A lysine near the end of a helix offers both a positive charge and a long hydrocarbon stem, right beside a patch of leucines. This site belongs to the target, a winged helix family transcriptional regulator from Helicobacter pylori, and the binder is an antibody Fv. Every structure and binding effect described here is computed, not measured.

Target sequence: MNVKGKKEILAPKTAQLLEYFLEHKGQIISSQALENNLWEQAIDDSTLRTYIKVLRKLLGKDCIETHKGVGYRFNPL

Starting design: VH: EVQLVESGGGLVQPGGSLRLSCAASGFTISYYQMHWVRQSPGKGLEWVARILPIASIARYADSVKGRFTISADTSKNTAYLQMNSLRAEDTAIYYCSRAMDMLVPVPQYWGQGTLVTVSS VL: DIQMTQSPILLSASVGDRVTITCRASQDIDDDLAWYQQRTNGSPRLLIYSASNLQSGVPSRFSGSRSGTDFTLTISSLQPEDEADYYCQQYESDPYTFGAGTKVEIK

Predicted structure:
């Protein structure tokens, strides 16, 4: 995915999201918890999904599980 | 300025092992994809492996899976390629490379390379 | 694995010529394609990333474009220092495969 035009918006949060997942390996983290811990203002789920897509592309799709209606789990193995 | 220095290449017999090192300076490797790419006269450039050191997530070309292991020691700011069960076709110059940034994982910065020769 | 079919294998041209090198991906790779230059005895140098973005410090005579799964590197006016091998690489999915390379010679 070409994100050059949006690099500044995504890069700091992409790193923060990855670091949060690393601190919570193997835990299912609700979408709301991810949003509340990483953004100062409310965001919609589509914004979070964009960052998840970026991480999946960079790390491999099998590293982040979607738990529909709940959230995500970082499981890098 | 970003610098990468590969070392550990040499002559080894088929079935042997070598460990390559990539000493990095001018940046902290933790947050960048680190790549190994090799080059031989018969095959040109061939991507071998990548790692994101902070996550310890690694990926490999099929030709080296099960034989090569990429790793990183962030305290030494160094990436490694452990090469086992070496074959003649693994003969190449091995380059270490750092990705452009976290969002664009393309190899941008390259070392000088280290030669690995696998010969009986 | 995504195959990158690069052509031509050898290109011979004169200083000042417009030259083009192509890579075709075996499946959709979005814009996740890079072009590299490698001079004799040198390490690869990134020229273009994301199909069309010129890397800092690369002369403006280099450009990249995409049409579907076909990607093109163009040198608008070939210079003597452009004599080198050129490679494309996809980074859409693992493994990050390279094309076989194009040798550009000055006549």
């Amino acid at each position: 995915m070409n994100v050059k035009g949006k690099k500044e918006i995504l890069a700091p949060k992409t790193a923060q999201l990855l670091e949060y997942f690393l601190e919570h390996k193997g835990q299912i983290i609700s979408s709301q918890a991810l949003e509340n811990n990483l953004w100062e203002q409310a965001i919609d789920d589509s914004t979070l999904r964009t960052y998840i897509k970026v991480l999946r592309k960079l790390l491999g799709k099998d590293c982040i599980e979607t738990h529909k209606g709940v959230g995500y789990r970082f499981n890098p193995l | 300025e970003v610098q990468l220095v590969e070392s550990g290449g040499g002559l080894v017999q088929p079935g042997g092992s070598l460990r390559l090192s990539c000493a990095a300076s001018g940046f902290t490797i933790s947050y960048y994809q680190m790549h190994w790419v090799r080059q031989s006269p018969g095959k040109g450039l061939e991507w071998v492996a990548r790692i994101l050191p902070i996550a310890s997530i690694a990926r490999y070309a099929d030709s080296v899976k099960g034989r090569f292991t990429i790793s990183a020691d962030t305290s030494k700011n160094t990436a490694y390629l452990q090469m086992n069960s070496l074959r003649a076709e693994d003969t190449a110059i091995y380059y270490c490379s750092r990705a452009m940034d976290m969002l664009v994982p393309v190899p941008q910065y390259w070392g000088q390379g280290t030669l690995v020769t696998v010969s009986s | 694995d995504i195959q990158m079919t690069q052509s031509p294998i050898l290109l011979s041209a004169s200083v000042g010529d417009r030259v083009t090198i192509t890579c075709r991906a075996s499946q959709d790779i979005d814009d996740d394609l890079a072009w590299y230059q490698q001079r004799t005895n040198g390490s690869p140098r990134l020229l273009i990333y994301s199909a069309s973005n010129l890397q800092s410090g690369v002369p403006s005579r280099f450009s990249g474009s995409r049409s579907g799964t076909d990607f093109t590197l163009t040198i608008s006016s070939l210079q003597p220092e452009d004599e080198a091998d050129y490679y494309c690489q996809q980074y859409e999915s693992d493994p990050y495969t390279f094309g076989a390379g194009t040798k550009v010679e000055i006549k």

Binder residues carry the label VH or VL, and unlabelled residues are the target's. Numbering is sequential along each chain, not by an antibody scheme.

At the start, that lysine, Lys57, forms salt bridges with VL Asp32 and VL Glu92. VH Gln33 and VH Arg50 hydrogen-bond to the backbone of Leu58. Each candidate is built on the working design, the best so far, and compared with it.

Q: If we introduce VH L103Q, VH P105I and VL P95T, should we expect the binder to improve?

A: Yes, a large improvement is expected. In CDR-H3, VH Leu103 lies against Lys7, Leu10, Ala11, Thr14 and Val54; glutamine keeps Val54 and hydrogen-bonds to Thr14. VH Ile105 reaches Lys57 and Leu58, where proline has no lasting contact. VL residue 95, in CDR-L3, stays off the target.

The binder shifts, bringing VL Asp94 to Gly60 and Lys61, while VH Ile57 leaves Cys63 and Pro76 and VH Arg59 loses its salt bridge to Asp62. Pairing an amide with threonine and a hydrophobic side chain with leucine makes chemical sense, but no single replacement can be credited. All three enter the working design.

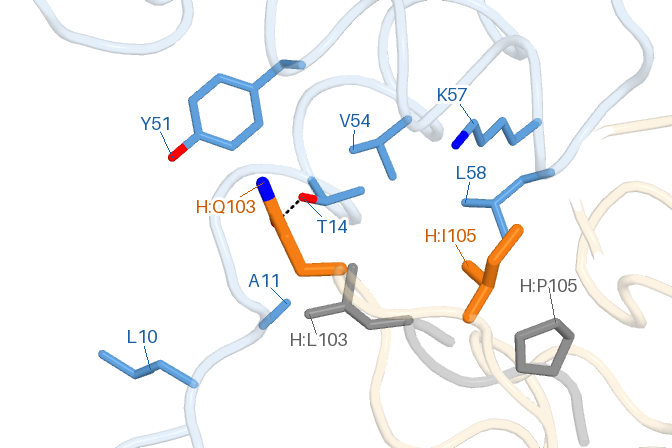
VH L103Q and P105I near Thr14, Val54, Lys57 and Leu58, with old side chains gray, new ones orange and target residues blue. Throughout, dashed lines are the polar contacts of just the one model drawn; some don't hold up in repeat predictions, and the text doesn't count them.

Q: Will VH I57M let the binder engage the target more strongly?

A: No, about as strongly, by prediction. This CDR-H2 isoleucine rests on Leu59 and Phe74, and methionine keeps only Leu59. New contacts elsewhere, including a salt bridge from VL Asp30 to Lys53, may offset the loss. Isoleucine stays.

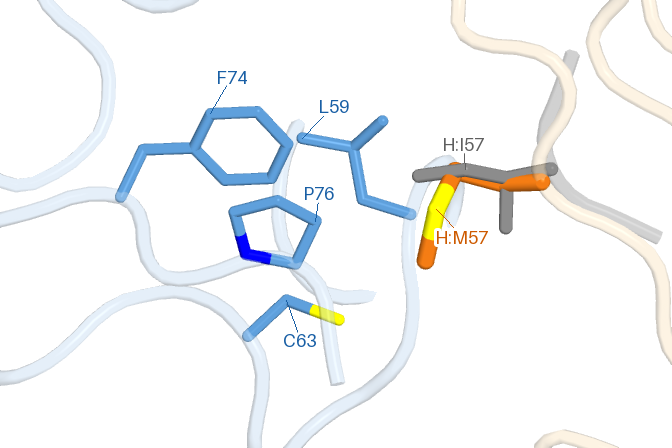
VH I57M beside Leu59, Cys63, Phe74 and Pro76.

Q: True or false: VH I54V weakens predicted binding.

A: False; it barely shifts. In CDR-H2, isoleucine touches Leu18, Glu19 and Leu22. The shorter valine gives up Glu19 but still covers the leucines, which may be the useful part of the contact. The working design is unchanged.

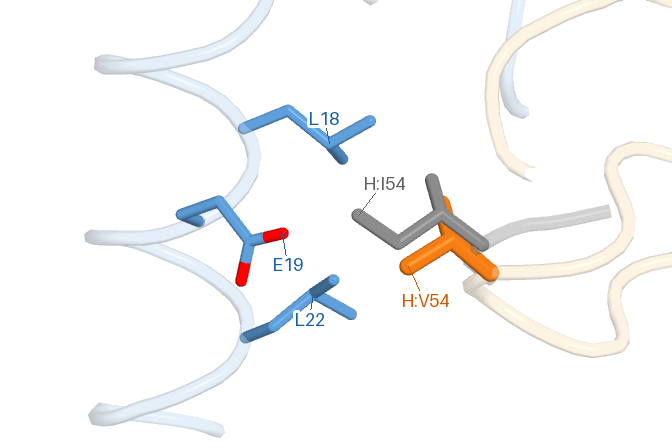
VH I54V beside Leu18, Glu19 and Leu22.

Q: True or false: relative to the working design, VH Y32L would favor binding.

A: True, predicted binding improves. Neither tyrosine nor leucine at this CDR-H1 position keeps contact with the target, but VH Met102 gains packing against Leu18 and Leu58. The effect is presumably indirect, perhaps because a smaller neighbor lets CDR-H3 settle differently. The replacement is carried forward.

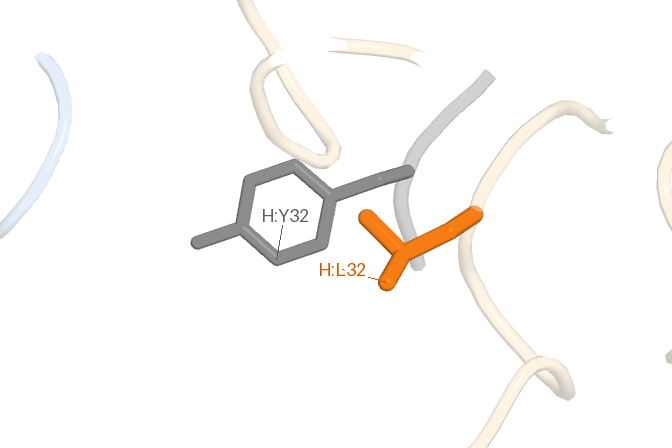
VH Y32L, with no target residue near enough to draw.

Q: Could you tell me whether the candidate with VH L52H, VH V104T and VL D32Q binds more tightly or more loosely than the working design?

A: Far more loosely, in the prediction. VH residue 52, in CDR-H2, moves from Leu58 to Leu59, and VH residue 104, in CDR-H3, remains off the target. In CDR-L1, VL Gln32 still touches Lys57 but cannot form the aspartate's salt bridge. VH Ile54 and VH Met102 also lose some packing. The missing charge and a polar ring among leucines are both plausible causes, which this candidate cannot separate. None of these is kept.

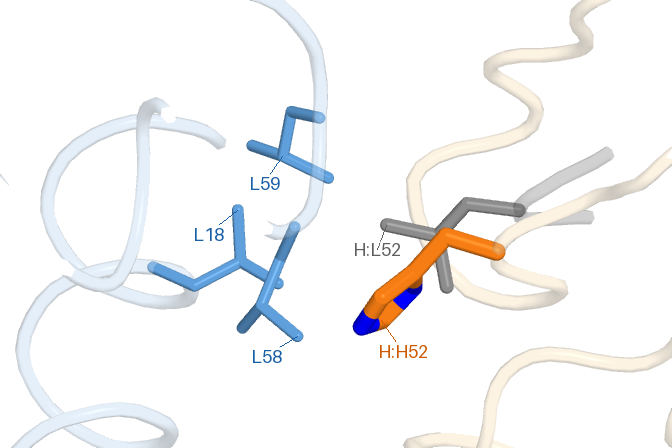
VH L52H beside Leu18, Leu58 and Leu59.

Q: If we introduce VL D94E, should we expect an improvement?

A: No, expect a steep decline. The CDR-L3 aspartate sits against Gly60 and hydrogen-bonds to the Lys61 backbone. Glutamate keeps that bond but leaves Gly60, and the hydrogen bonds from VH Arg50 to Leu58 and from the VL Glu92 backbone to Lys61 disappear. Since the charge is the same, the extra length probably fits poorly against this target loop. Aspartate stays.

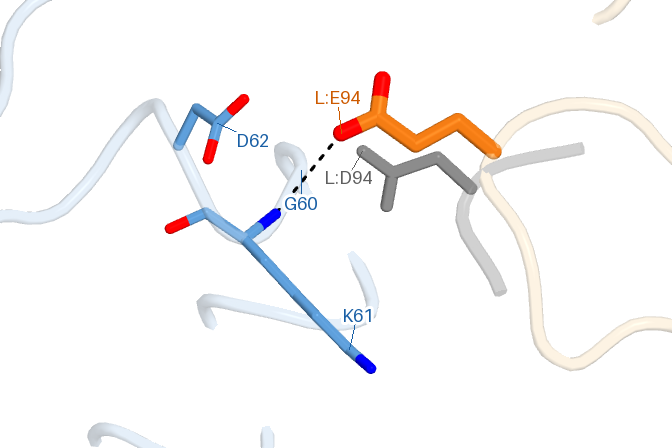
VL D94E beside Gly60, Lys61 and Asp62.

Q: Will VH Y31M make the binder hold the target more strongly?

A: No, modelled binding is about the same. The CDR-H1 tyrosine covers Ala15, Leu18 and Glu19 and hydrogen-bonds to Glu19. Methionine keeps only the packing on Ala15 and Glu19. VH Leu52 gains Leu18, while VH Met102 loses Leu18 and Leu58 and VH Arg50 loses its hydrogen bond. The tyrosine's hydroxyl seems dispensable, though the replacement is not adopted.

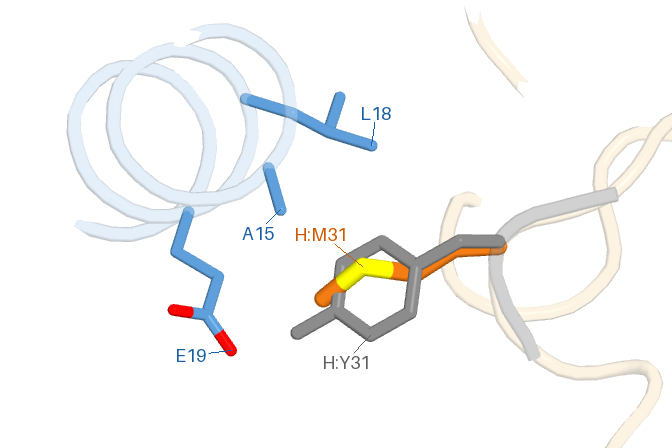
VH Y31M beside Ala15, Leu18 and Glu19.

Q: True or false: VH L52Y weakens predicted binding.

A: True, and by a wide margin. Leucine touches Leu58, whereas tyrosine spreads over Leu18, Leu58 and Leu59, and VH Met102 loses Leu18 and Leu58. The ring may crowd the patch or bury its hydroxyl unfavorably. The same methionine contacts vanish harmlessly with VH Y31M, so their loss alone does not explain the drop. Leucine stays.

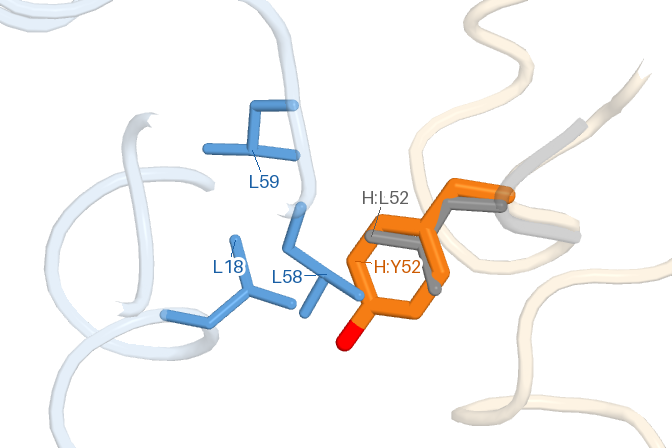
VH L52Y beside Leu18, Leu58 and Leu59.

Q: True or false: compared with the working design, VH M102L would favor binding.

A: False; computed binding is essentially unaffected. This CDR-H3 methionine lies across Thr14, Ala15, Leu18 and Leu58. Leucine retains all but Leu18, suggesting that a similarly sized hydrophobic side chain can do the job. The working design keeps methionine.

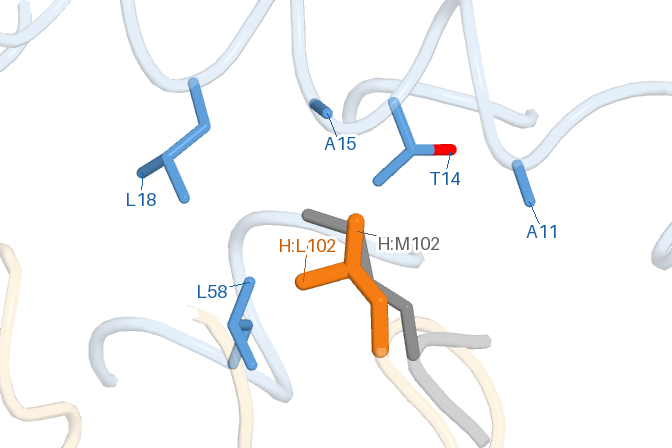
VH M102L beside Thr14, Ala15, Leu18 and Leu58.

Q: Would you say the VH R59S candidate binds more tightly or more loosely than the working design?

A: More loosely, by prediction. The CDR-H2 arginine hydrogen-bonds to the backbone of Leu59, which serine appears too short to reach. VH Gln33 also loses its bond to Leu58, and VL Asp94 lets go of Gly60 and Lys61. Arginine may therefore steady a wider part of the interface, and it is retained.

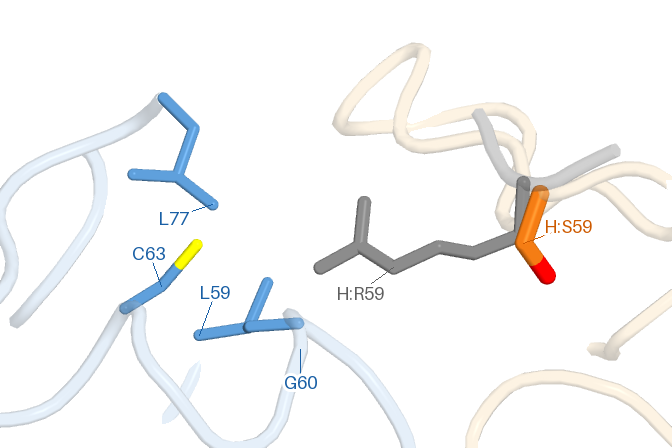
VH R59S beside Leu59, Gly60 and Cys63.

Q: If we introduce VH M100Y, VH D101Q and VH Q103W, should we expect a better binder?

A: No, expect a decline. The first two CDR-H3 positions have no stable target contact before or after. At the third, glutamine's packing on Val54 gives way to tryptophan's on Ala11, and elsewhere VH Tyr31 loses Ala15. The bulky ring may not fit beside Val54, although the other replacements could also alter the loop. All are set aside.

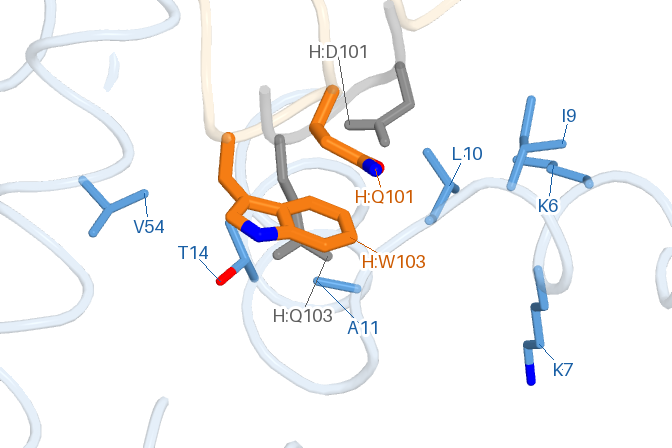
VH Q103W and D101Q near Lys7, Ala11, Thr14 and Val54.

Q: Will VH A55V let the binder engage the target more strongly?

A: No, less strongly, as modelled. The CDR-H2 alanine only grazes Leu22 and Leu59. Valine presses on Leu22, but the binder shifts: VH Ile54 loses Leu22 while VH Ile57 gains Cys63 and Pro76. The added bulk seems to displace a neighbor from its place, and alanine stays.

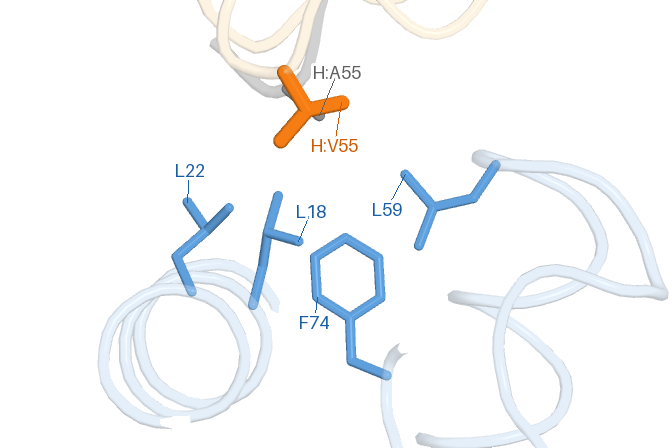
VH A55V beside Leu18, Leu22, Leu59 and Phe74.

Q: True or false: VH R50S makes this a weaker binder.

A: True, it is predicted to be weaker. This CDR-H2 arginine reaches the Leu58 backbone, whereas serine makes no lasting contact. The binder repositions, and VH Arg59 switches from the backbone of Leu59 to that of Lys57 and Leu58. VH Gln33 loses its bond to Leu58, and VH Ile105 leaves Lys57. The long hydrogen-bond donor probably helps set the binder's orientation, and it is kept.

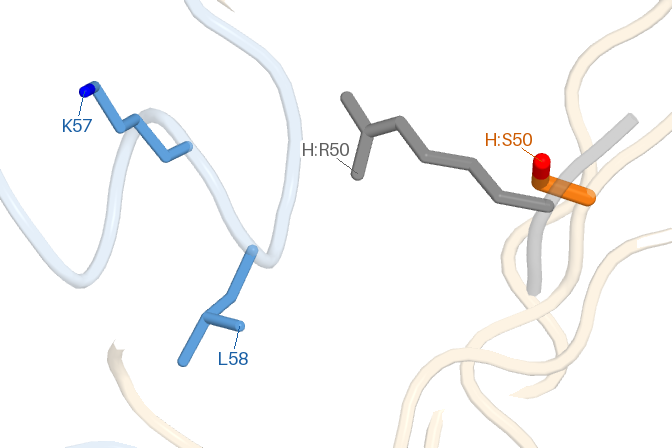
VH R50S beside Lys57 and Leu58.

Q: True or false: relative to the working design, VH L52G, VH I105L and VL S93E together would favor binding.

A: False; they are predicted to disfavor it strongly. Beforehand, VH Leu52 touches Leu58, VH Ile105 touches Lys57, and VL Ser93 in CDR-L3 brushes Lys61. The candidate cannot be placed reliably on the target, so there are no new contacts to explain the result. Glycine removes a hydrophobic side chain and may loosen CDR-H2, but any of the replacements could be responsible. None is adopted.

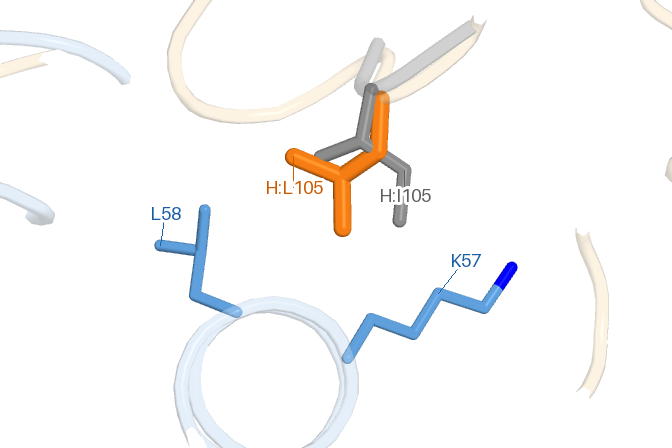
VH I105L near Lys57 and Leu58, with the candidate overlaid on the earlier design's pose.

Q: Could you tell me whether the VH V106P candidate binds more tightly or more loosely than the working design?

A: More tightly, in the prediction. Neither valine nor proline at this CDR-H3 position holds on to the target. Elsewhere, VH Ile57 regains Cys63 and Pro76, and VH Arg59 loses its bond to Leu59. Proline restricts the backbone and may favor a useful loop shape, though the contacts do not establish this. It joins the working design.

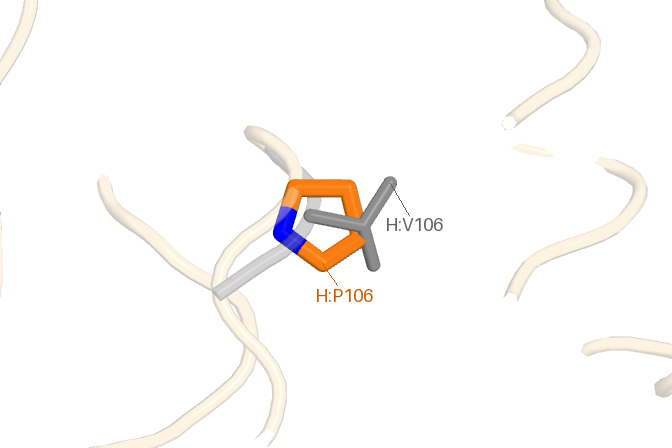
VH V106P, with no target residue close enough to show.

Q: If we introduce VH Y31F, VH Q33M and VH Q103D, should we expect the binder to improve?

A: No, a decline is expected. VH Phe31 keeps the ring's packing but lacks the hydrogen bond to Glu19. Also in CDR-H1, VH Met33 touches Leu58 without glutamine's bonds to the Lys57 and Leu58 backbone. VH Asp103 still bonds to Thr14 but leaves Val54. CDR-H2 packing rearranges, and VH Arg50 loses its bond to Leu58. Because VH Y31M is tolerated, the missing hydroxyl seems a less likely cause than the other changes. The working design stands.

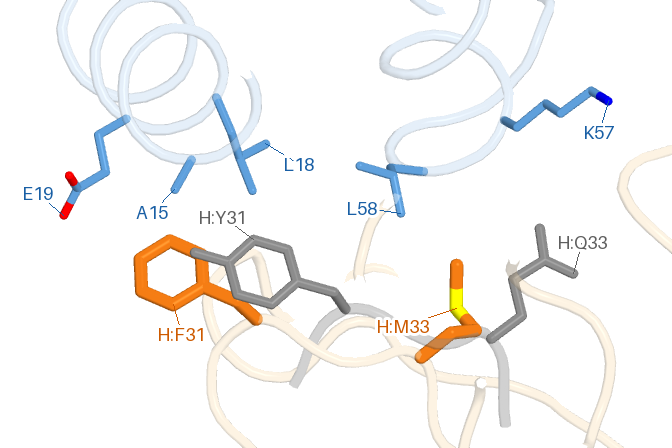
VH Y31F and Q33M near Ala15, Leu18, Glu19, Lys57 and Leu58.

Q: Will VL S93L let the binder grip the target more strongly?

A: No, far less strongly, by prediction. Serine just brushes Lys61, while leucine packs against both Lys57 and Lys61. However, VL Glu92 loses its salt bridge and backbone hydrogen bond to Lys61, and VH Gln33 loses its bond to Lys57. A greasy side chain among these lysines seems to disrupt more than it adds. Serine stays.

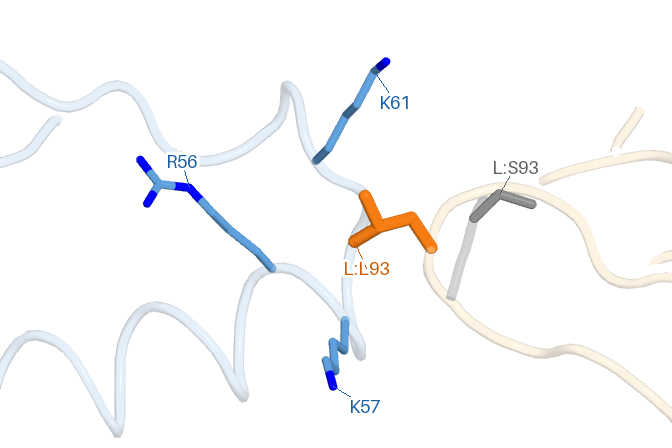
VL S93L near Arg56, Lys57 and Lys61, with the old binder overlaid on the new pose.

The best design overall carries VH Y32L, L103Q, P105I and V106P, together with VL P95T. It is predicted to bind far better than the start, and its interface is modelled with confidence.

Final design: VH: EVQLVESGGGLVQPGGSLRLSCAASGFTISYLQMHWVRQSPGKGLEWVARILPIASIARYADSVKGRFTISADTSKNTAYLQMNSLRAEDTAIYYCSRAMDMQVIPPQYWGQGTLVTVSS VL: DIQMTQSPILLSASVGDRVTITCRASQDIDDDLAWYQQRTNGSPRLLIYSASNLQSGVPSRFSGSRSGTDFTLTISSLQPEDEADYYCQQYESDTYTFGAGTKVEIK

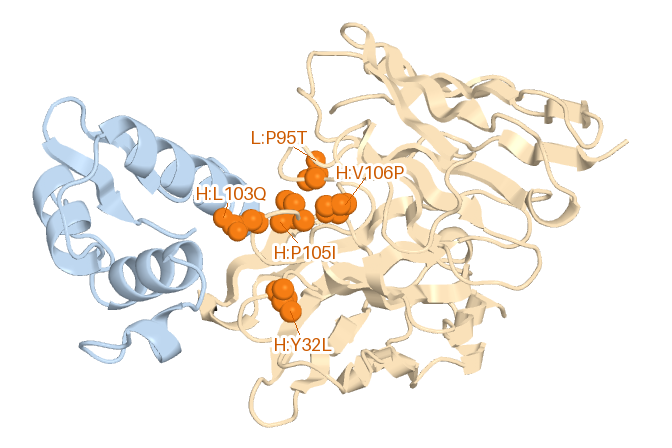
The whole final complex, with the target pale blue, the binder pale orange and side chains that differ from the start as orange spheres.

The predictions favor a hydrophobic center held in place by polar side chains. VH Leu52, VH Ile54, VH Ile57 and VH Met102 cover the surface around Leu22, Leu58, Leu59 and Phe74, while VH Tyr31 covers Leu18. Similar nonpolar residues are tolerated at VH 54, 57 and 102, as is methionine at VH 31. VH Gln33 and VH Arg50 supply hydrogen bonds to the backbone around Leu58, and VH Arg59 ends up paired with Asp62; both arginines are preferred to serine.

Around that center, the favored design sets acids against lysines: VL Asp30 with Lys53, VL Asp32 with Lys57 and VL Glu92 with Lys61. The short VL Asp94 fits against Gly60 despite the like charge of nearby Asp62. VH Gln103 at Thr14 and VH Ile105 at Lys57 are favored as part of a group, and VH Leu32 and VH Pro106 appear to help indirectly.

The predictions argue against added bulk at VH 52, VH 55, VL 93 and VL 94. At these positions, a larger side chain comes with lost contacts for its neighbors, even when it touches more of the target itself.